The target is a PD(D/E)XK endonuclease domain-containing protein from Eubacteriales.

Target sequence: MFPKDVIVLLNTHFQGKITELQVAESFLSKGYQVSQPLVADSRYDFIVDIKGHLYKIQVKTCHLGGDDEYIEFATSSSHTNTQRTINHSYSKEEIDYFATYYAGQCYVIPVEKCGSRNQRLRIKPTRNGQVKNIMFANDYKLEDIFTE

Starting minibinder sequence: PKEYVYKVKSAEEFLEKGKKIVDELLRSGSLKKLEPSMDEDNIGSLVITDRDGTRYVVRVKADSLVDQILDLHAVFRIMEML

Predicted structure:
Amino acid sequence: MFPKDVIVLLNTHFQGKITELQVAESFLSKGYQVSQPLVADSRYDFIVDIKGHLYKIQVKTCHLGGDDEYIEFATSSSHTNTQRTINHSYSKEEIDYFATYYAGQCYVIPVEKCGSRNQRLRIKPTRNGQVKNIMFANDYKLEDIFTE
Amino acid sequence: PKEYVYKVKSAEEFLEKGKKIVDELLRSGSLKKLEPSMDEDNIGSLVITDRDGTRYVVRVKADSLVDQILDLHAVFRIMEML
Repeated sequence: MFPKDVIVLLNTHFQGKITELQVAESFLSKGYQVSQPLVADSRYDFIVDIKGHLYKIQVKTCHLGGDDEYIEFATSSSHTNTQRTINHSYSKEEIDYFATYYAGQCYVIPVEKCGSRNQRLRIKPTRNGQVKNIMFANDYKLEDIFTE
Repeated sequence: PKEYVYKVKSAEEFLEKGKKIVDELLRSGSLKKLEPSMDEDNIGSLVITDRDGTRYVVRVKADSLVDQILDLHAVFRIMEML
């Protein structure tokens, strides 16, 4: 048991790298090859080879919201210019999927199904069984998206 | 304050060395701070600080994405000692 006053410090770059590596590991564990761009200014983080088809993957961290009922991730990038933030959404020409990781599960979401600024994936059932206009995380598990 | 740097060649060595230092400092009540990181050169780094301010730095360079994943697992295993 550690003393209560031991400090563990995780910087922001390490937190982002954790998600990237967790997503990469998820694809690799299924036997899919994962490639990275040589130059780090690409609009996607990985190319994944799935049965001979190449897909552009953008990794995004997520966070809990709505009293732990959904996870949410940003579906745009931000760029601060002249003291203001500019958001750039992703198009189908730039990426094929967003990928995120939560509680041991990699989720993969087609870019065309996502909102322009953020996307929520519900992780708990609705109270009244409503499913209309709701994206459920369990519909986007990596192992379920790339079936044939 | 003193700083000791240990360069290791694999995730297995990274884990082994990191756990040994953390375990010794925990047993003596001397552990103050644990700072894991991965940097732009794909070098895994674990900075362990004792209560005298001495820093024990364990570094591993990963040559592949798989090695980076293994290094991350090592960090998590060391953090589980907390």

All structures and binding effects here are computed predictions, untested by experiment.

## Trial 1: Binder positions 34 and 37

Problem: What is the expected effect of Leu34Phe/Ser37Ala on binding?

Solution: Binding is expected to fall sharply, so the start remains our working design. In the binder's second strand, Leu34 makes backbone hydrogen bonds with target Ile7 and Leu9, while Ser37 only grazes target Asn11 and Phe14. The variant cannot be placed reliably on the target. A bulky ring may disturb the strand pairing, though neither edit is tested alone.

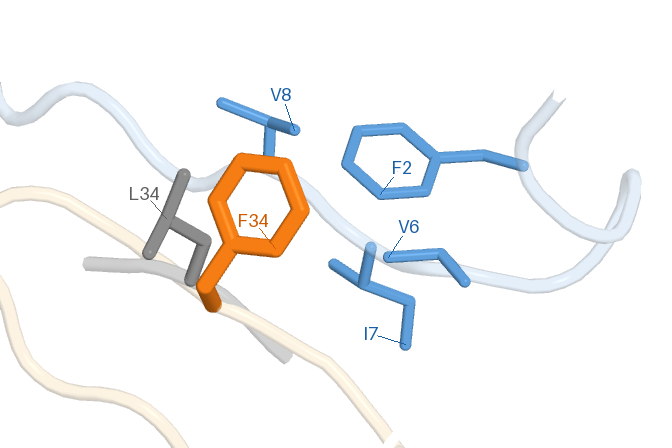
Leu34Phe overlaid on the earlier pose near target Val6, Ile7 and Val8, with the old side chain gray, the new one orange and target residues blue. Throughout, dashed lines are the polar contacts of just the one model drawn; a bond that most other predictions lack is treated as absent in the text.

## Trial 2: Binder positions 31 and 35

Problem: Would swapping the working design for Leu31Ala/Glu35Ala improve it?

Solution: No, a large setback is predicted. The binder's loop residue Leu31 rests against target Val6, and its strand residue Glu35 against target Leu9. Alanine would shorten both side chains, possibly removing support along the paired strands, but the variant's position is too uncertain to confirm this.

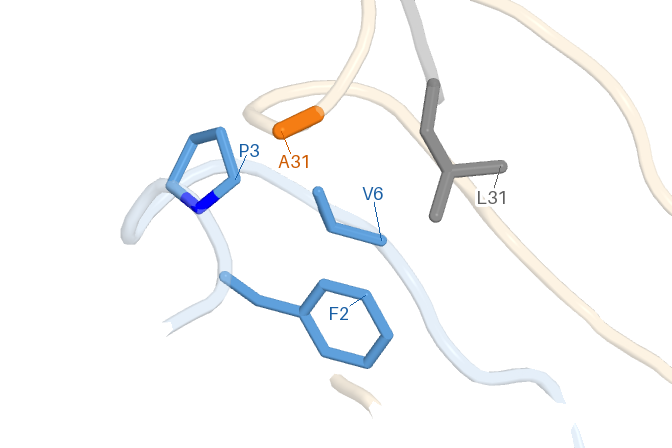
Leu31Ala overlaid on the earlier pose near target Phe2, Pro3 and Val6.

## Trial 3: Binder positions 65 and 76

Problem: Does Leu65Met/Phe76Tyr push affinity up or down?

Solution: Far down, by prediction. On the binder's second helix, Leu65 nestles among target Ala24, Val34 and Phe46, and Phe76 covers target Ile18. Methionine's flexibility or tyrosine's hydroxyl may suit these nonpolar surfaces poorly. No dependable arrangement emerges to show their contacts.

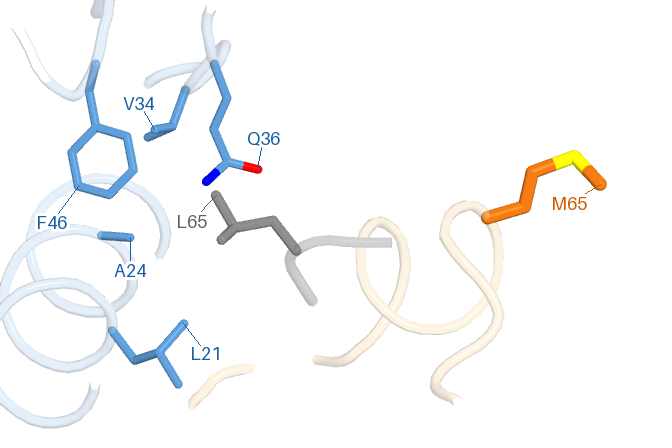
Leu65Met overlaid on the earlier pose near target Ala24, Val34 and Phe46.

## Trial 4: Binder positions 69 and 81

Problem: What should we expect Ile69Val/Met81Gln to do to binding?

Solution: We expect much weaker binding. Both positions lie in the binder's second helix, where Ile69 meets target Leu21 and Glu25, and Met81 just brushes target Phe2. The variant's placement is uncertain. Valine removes a methyl group that may matter for packing, but the polar glutamine could also contribute.

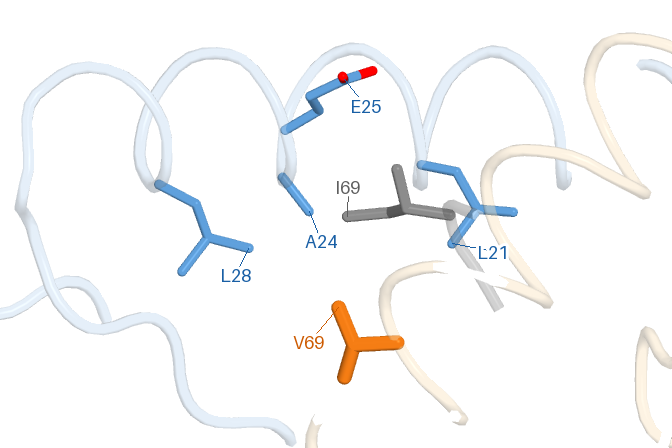
Ile69Val overlaid on the earlier pose near target Leu21, Ala24 and Glu25.

## Trial 5: The same pair, with arginine

Problem: Would Ile69Val/Met81Arg improve on the working design?

Solution: No, the predicted setback is again large, with no trustworthy pose. Arginine puts a charge where methionine skimmed target Phe2. The shared valine makes lost packing against target Leu21 and Glu25 a plausible cause, yet both trials also remove binder Met81, so we cannot separate the effects.

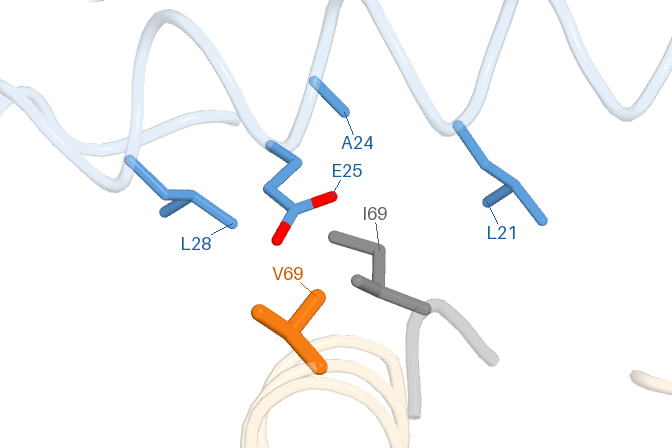
Ile69Val overlaid on the earlier pose near target Leu21, Glu25 and Leu28.

## Trial 6: Binder positions 35 and 69

Problem: Which way does Glu35Leu/Ile69Thr move affinity?

Solution: Steeply down in the prediction. Leucine seems chemically suited to target Leu9, which binder Glu35 touches. Threonine, however, is smaller and more polar than isoleucine and may cover target Leu21 poorly. This remains an inference, since the variant's contacts cannot be assigned.

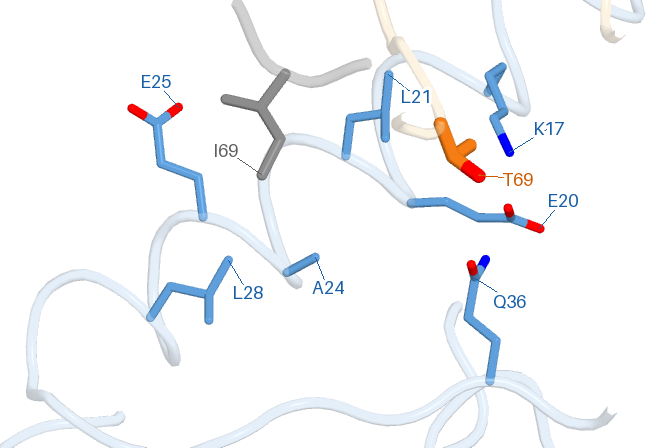
Ile69Thr overlaid on the earlier pose near target Leu21, Ala24 and Glu25.

## Trial 7: Binder positions 76 and 81

Problem: How is binding expected to respond to Phe76Ser/Met81Asn?

Solution: It is expected to diminish greatly. Small polar side chains replace the binder's ring against target Ile18 and its methionine near target Phe2. No convincing complex results, perhaps because the second helix loses too much nonpolar surface.

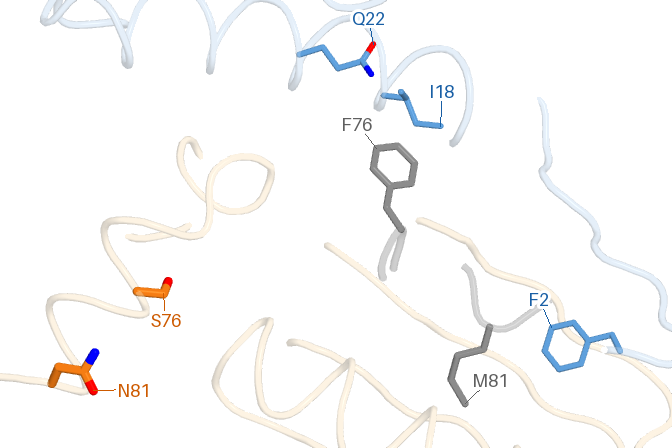
Phe76Ser/Met81Asn overlaid on the earlier pose near target Phe2, Ile18 and Gln22.

## Trial 8: Binder positions 79 and 82

Problem: Would switching to Met79Leu/Leu82Val give us a better binder?

Solution: Yes, an improvement is predicted, and both edits enter the working design. Late in the binder's second helix, Met79 touched target Leu10, whereas Leu79 lies against target Val8. The terminal Leu82 grazed target Phe2, Val6 and Val8; Val82 grazes target Lys4 and Val6. These branched, nonpolar residues may fit more neatly beside the target strand, though they share the credit.

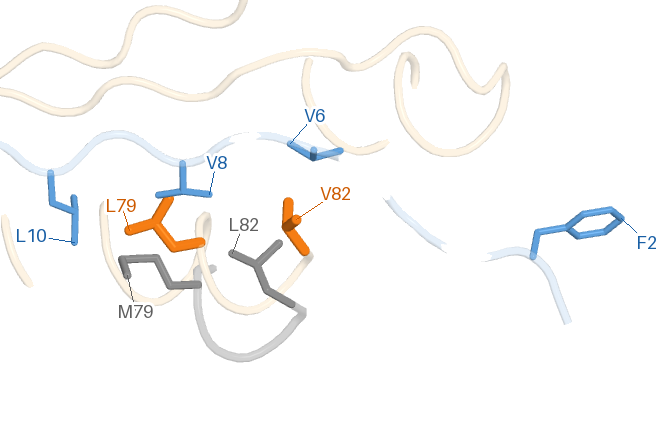
Met79Leu/Leu82Val with target Phe2, Val6, Val8 and Leu10.

## Trial 9: Binder positions 38 and 65

Problem: Does Met38Phe/Leu65Ser raise or lower affinity?

Solution: It lowers predicted affinity greatly. In the working design, strand residue Met38 lies against target Phe14 and Lys17, and helix residue Leu65 against target Val34, Gln36 and Phe46. Serine may leave that largely nonpolar patch unfilled, while phenylalanine may crowd its neighbors. The variant has no reliable pose to settle the matter.

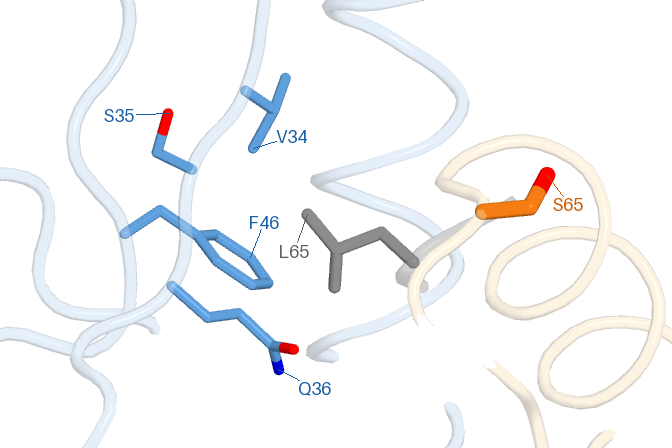
Leu65Ser overlaid on the earlier pose near target Val34, Gln36 and Phe46.

## Trial 10: Binder positions 32 and 33

Problem: What effect on binding do we expect from Lys32Asp/Lys33Arg?

Solution: Binding is expected to strengthen, and we carry both edits forward. In the binder's second strand, Asp32 keeps the backbone hydrogen bond to target Ile7, and Arg33 keeps lysine's packing against target Ile7 and Leu9. Binder Arg51 loses its salt bridge to target Asp5. These contacts do not explain the gain.

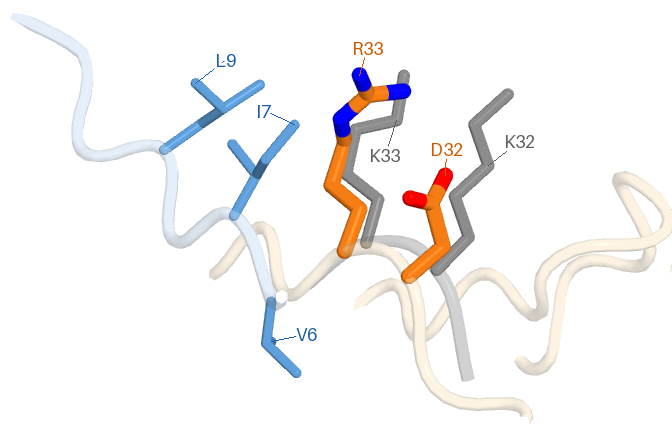
Lys32Asp/Lys33Arg with target Val6, Ile7 and Leu9.

## Trial 11: Binder positions 26 and 38

Problem: Would trading the working design for Leu26Phe/Met38Phe help?

Solution: No, a setback is predicted. In the binder's first helix, Phe26 turns a glancing contact with target Val6 into packing, while binder Val82 loses the packing it has by now acquired there. Phe38 retains methionine's contacts with target Phe14, Lys17 and Leu21 and its backbone hydrogen bond to target His13. Competition for target Val6 is one possible explanation.

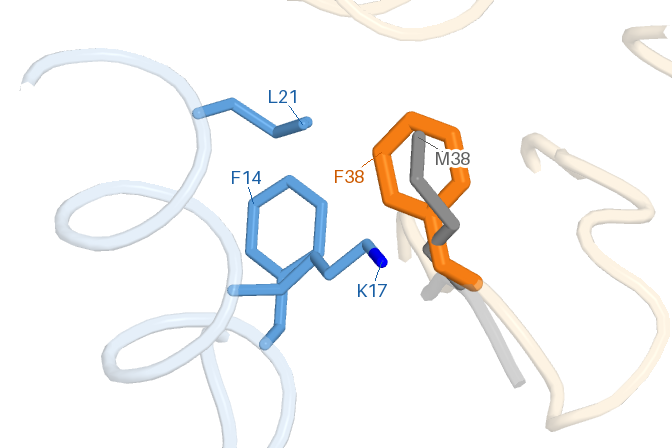
Met38Phe with target Phe14, Lys17 and Leu21.

## Trial 12: Binder positions 34 and 72

Problem: Does affinity rise or fall with Leu34Pro/Leu72Lys?

Solution: Predicted affinity falls sharply, and the binder's placement becomes uncertain. Binder Leu34 pairs with target Ile7 and Leu9 and touches target Val8; proline lacks the amide hydrogen used in strand pairing. Lysine brings charge where the binder's helical Leu72 meets target Phe14, Ile18 and Leu21, all nonpolar. Either change could account for the loss.

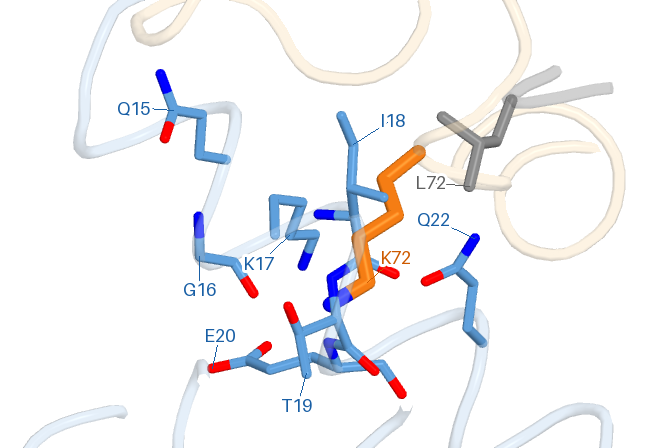
Leu72Lys overlaid on the earlier pose near target Lys17, Ile18 and Gln22.

## Trial 13: Binder positions 54 and 71

Problem: What is Thr54Asn/Asp71Phe expected to do to binding?

Solution: It is expected to enhance binding, and both edits join the working design. Neither original residue touches the target consistently, nor does Asn54 in the fourth strand. Phe71, however, reaches from the second helix to target Phe14. That aromatic contact plausibly drives the gain, though it is not isolated. Binder His73 also gains packing against target Glu25, while binder Met38, Ile69 and Leu72 lose packing against target Leu21, Ala24 and Phe14, respectively.

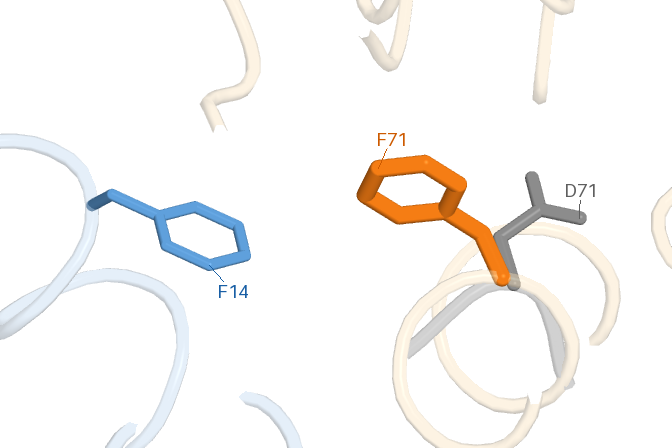
Asp71Phe with target Phe14.

## Trial 14: Binder positions 65 and 73

Problem: Would adopting Leu65Thr/His73Arg improve our binder?

Solution: No, the prediction is a large setback. On the second helix, Thr65 gives up leucine's packing against target Ala24, Val34 and Phe46 and merely skims target Leu21 and Gln36. Arg73 exchanges histidine's hydrogen bond and packing with target Glu25 for a salt bridge. The new charge pair apparently cannot repay the lost nonpolar contact.

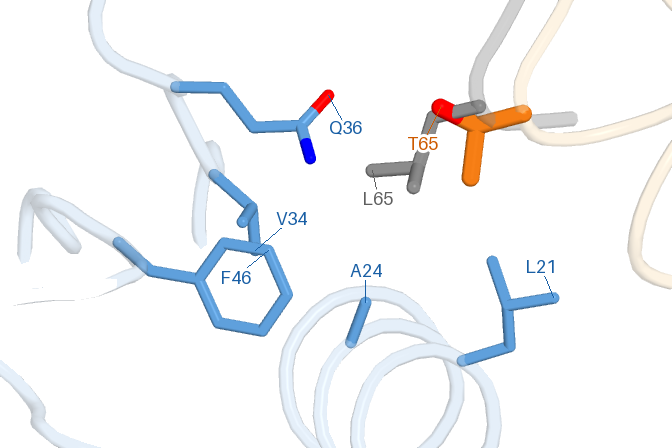
Leu65Thr with target Leu21, Ala24, Val34, Gln36 and Phe46.

## Trial 15: Binder positions 33 and 35

Problem: Does Arg33Tyr/Glu35Ile send affinity up or down?

Solution: Neither, it seems from the prediction, so the working design stays. Tyr33 covers target Ile7 and Leu9 as arginine does, and Ile35 meets target Leu9 as glutamate does. These strand positions may need packing surface more than a particular charge.

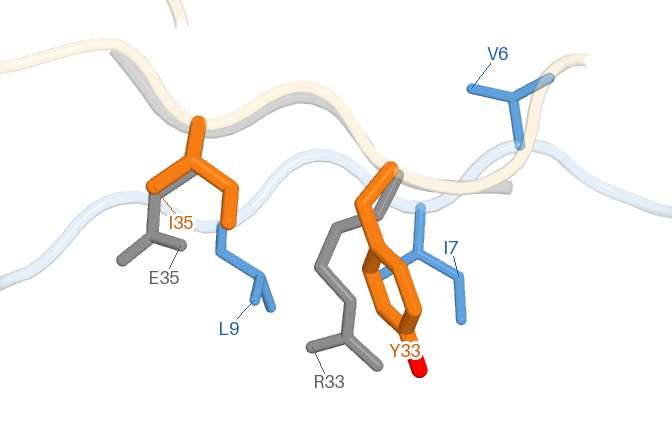
Arg33Tyr/Glu35Ile with target Val6, Ile7 and Leu9.

## Trial 16: Binder positions 31 and 65

Problem: What change in binding should Leu31Phe/Leu65Met bring?

Solution: Binding is expected to diminish. Met65 keeps leucine's contacts with target Ala24, Val34 and Phe46 and adds target Gln36. Binder loop positions 31 and 82 both shift from target Val6 to Ile7, and binder Asp32 loses its backbone hydrogen bond to target Ile7. The larger ring may pry at the strand pairing, although methionine could contribute too.

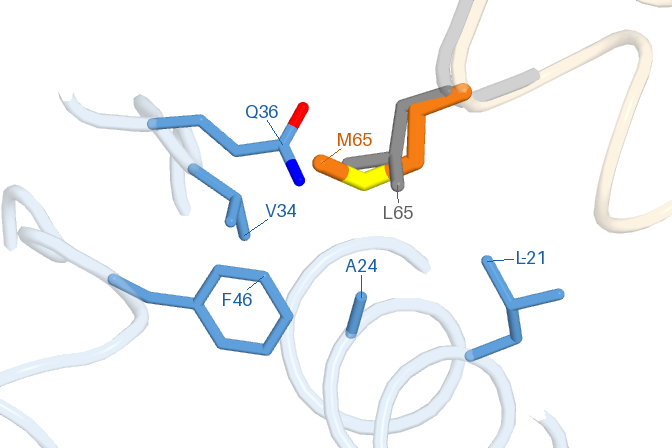
Leu65Met with target Ala24, Val34, Gln36 and Phe46.

## Trial 17: Binder positions 32 and 34

Problem: Would replacing the working design with Asp32Asn/Leu34Ile be an advance?

Solution: No, it is predicted to be a lateral move, and we keep neither edit. Binder position 32 still hydrogen bonds with target Ile7, and position 34 with target Ile7 and Leu9. These bonds join backbones, which may explain why side chains of similar size are tolerated.

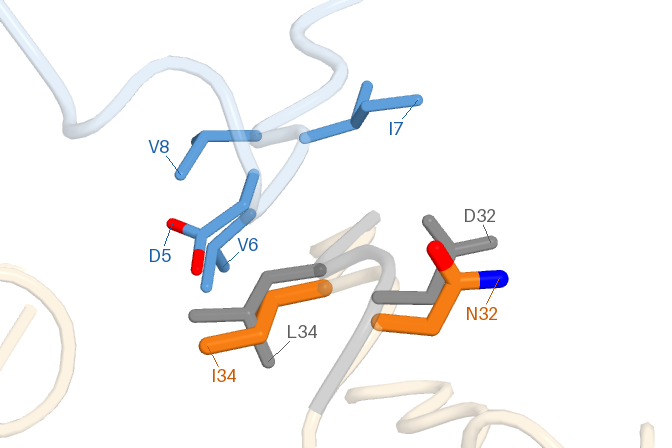
Asp32Asn/Leu34Ile with target Asp5, Val6, Ile7 and Val8.

## Trial 18: Binder positions 34 and 36

Problem: In which direction does Leu34Tyr/Pro36Arg push affinity?

Solution: Far down, by prediction, with no well-defined complex. Tyrosine adds a ring where the binder's strand pairs with target Ile7 and Leu9, as phenylalanine did earlier. Arginine puts a long, charged chain where binder Pro36 fits against target Leu10 and Phe14. Either could spoil the fit.

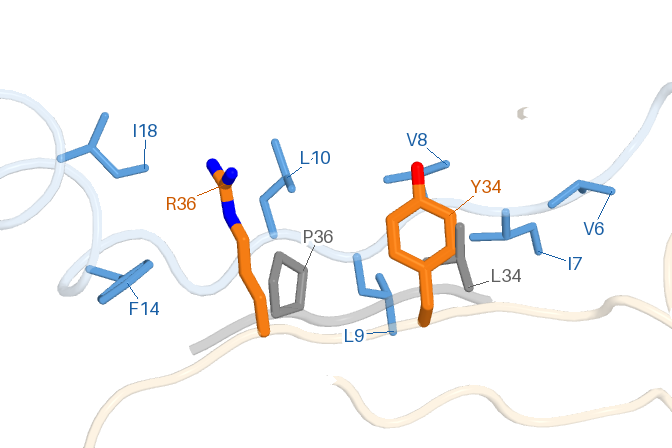
Leu34Tyr/Pro36Arg overlaid on the earlier pose near target Ile7, Leu9, Leu10 and Phe14.

## What the target wants

The best design carries Lys32Asp/Lys33Arg/Thr54Asn/Asp71Phe/Met79Leu/Leu82Val. It is predicted to bind far better than the start, with a confidently modeled interface.

Final sequence: PKEYVYKVKSAEEFLEKGKKIVDELLRSGSLDRLEPSMDEDNIGSLVITDRDGNRYVVRVKADSLVDQILFLHAVFRILEMV

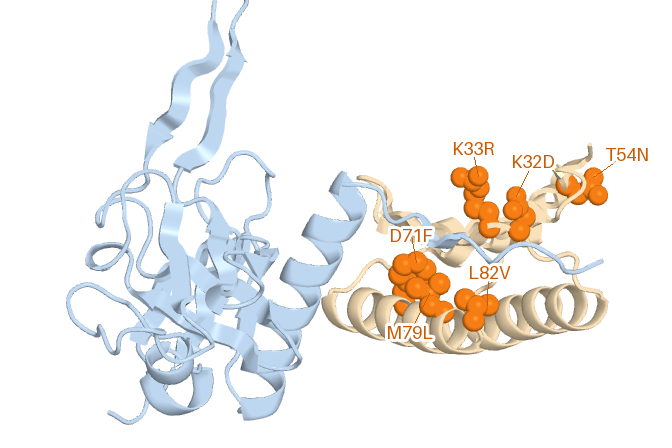
The final complex, with the target pale blue, the binder pale orange and side chains that differ from the start as orange spheres.

The predictions favor a binder strand whose positions 32 and 34 pair with the target backbone at Ile7 and Leu9. Leucine or isoleucine suits position 34, while variants with an aromatic residue or proline there fare far worse. Around this pairing, the best design keeps Leu31 against target Val6, Pro36 against target Leu10 and Phe14, and Met38 against target Phe14 and Lys17. Binder positions 33 and 35 accept charged or uncharged side chains that preserve their packing.

On the binder's second helix, the predictions favor a nonpolar face: Leu65 against target Ala24, Val34 and Phe46, with Ile69, Leu72 and Phe76 covering target Leu21 and Ile18. Binder Gln68 and His73 add hydrogen bonds to target Lys17 and Glu25. Predicted gains accompany a ring at binder position 71 beside target Phe14, and branched side chains at binder positions 79 and 82 beside target Val8 and Val6.

The predictions discourage small, polar or charged replacements on that nonpolar face, as well as methionine at 65 and added rings at 26, 31 or 38. Because every trial changes two residues, these preferences for single positions remain inferences.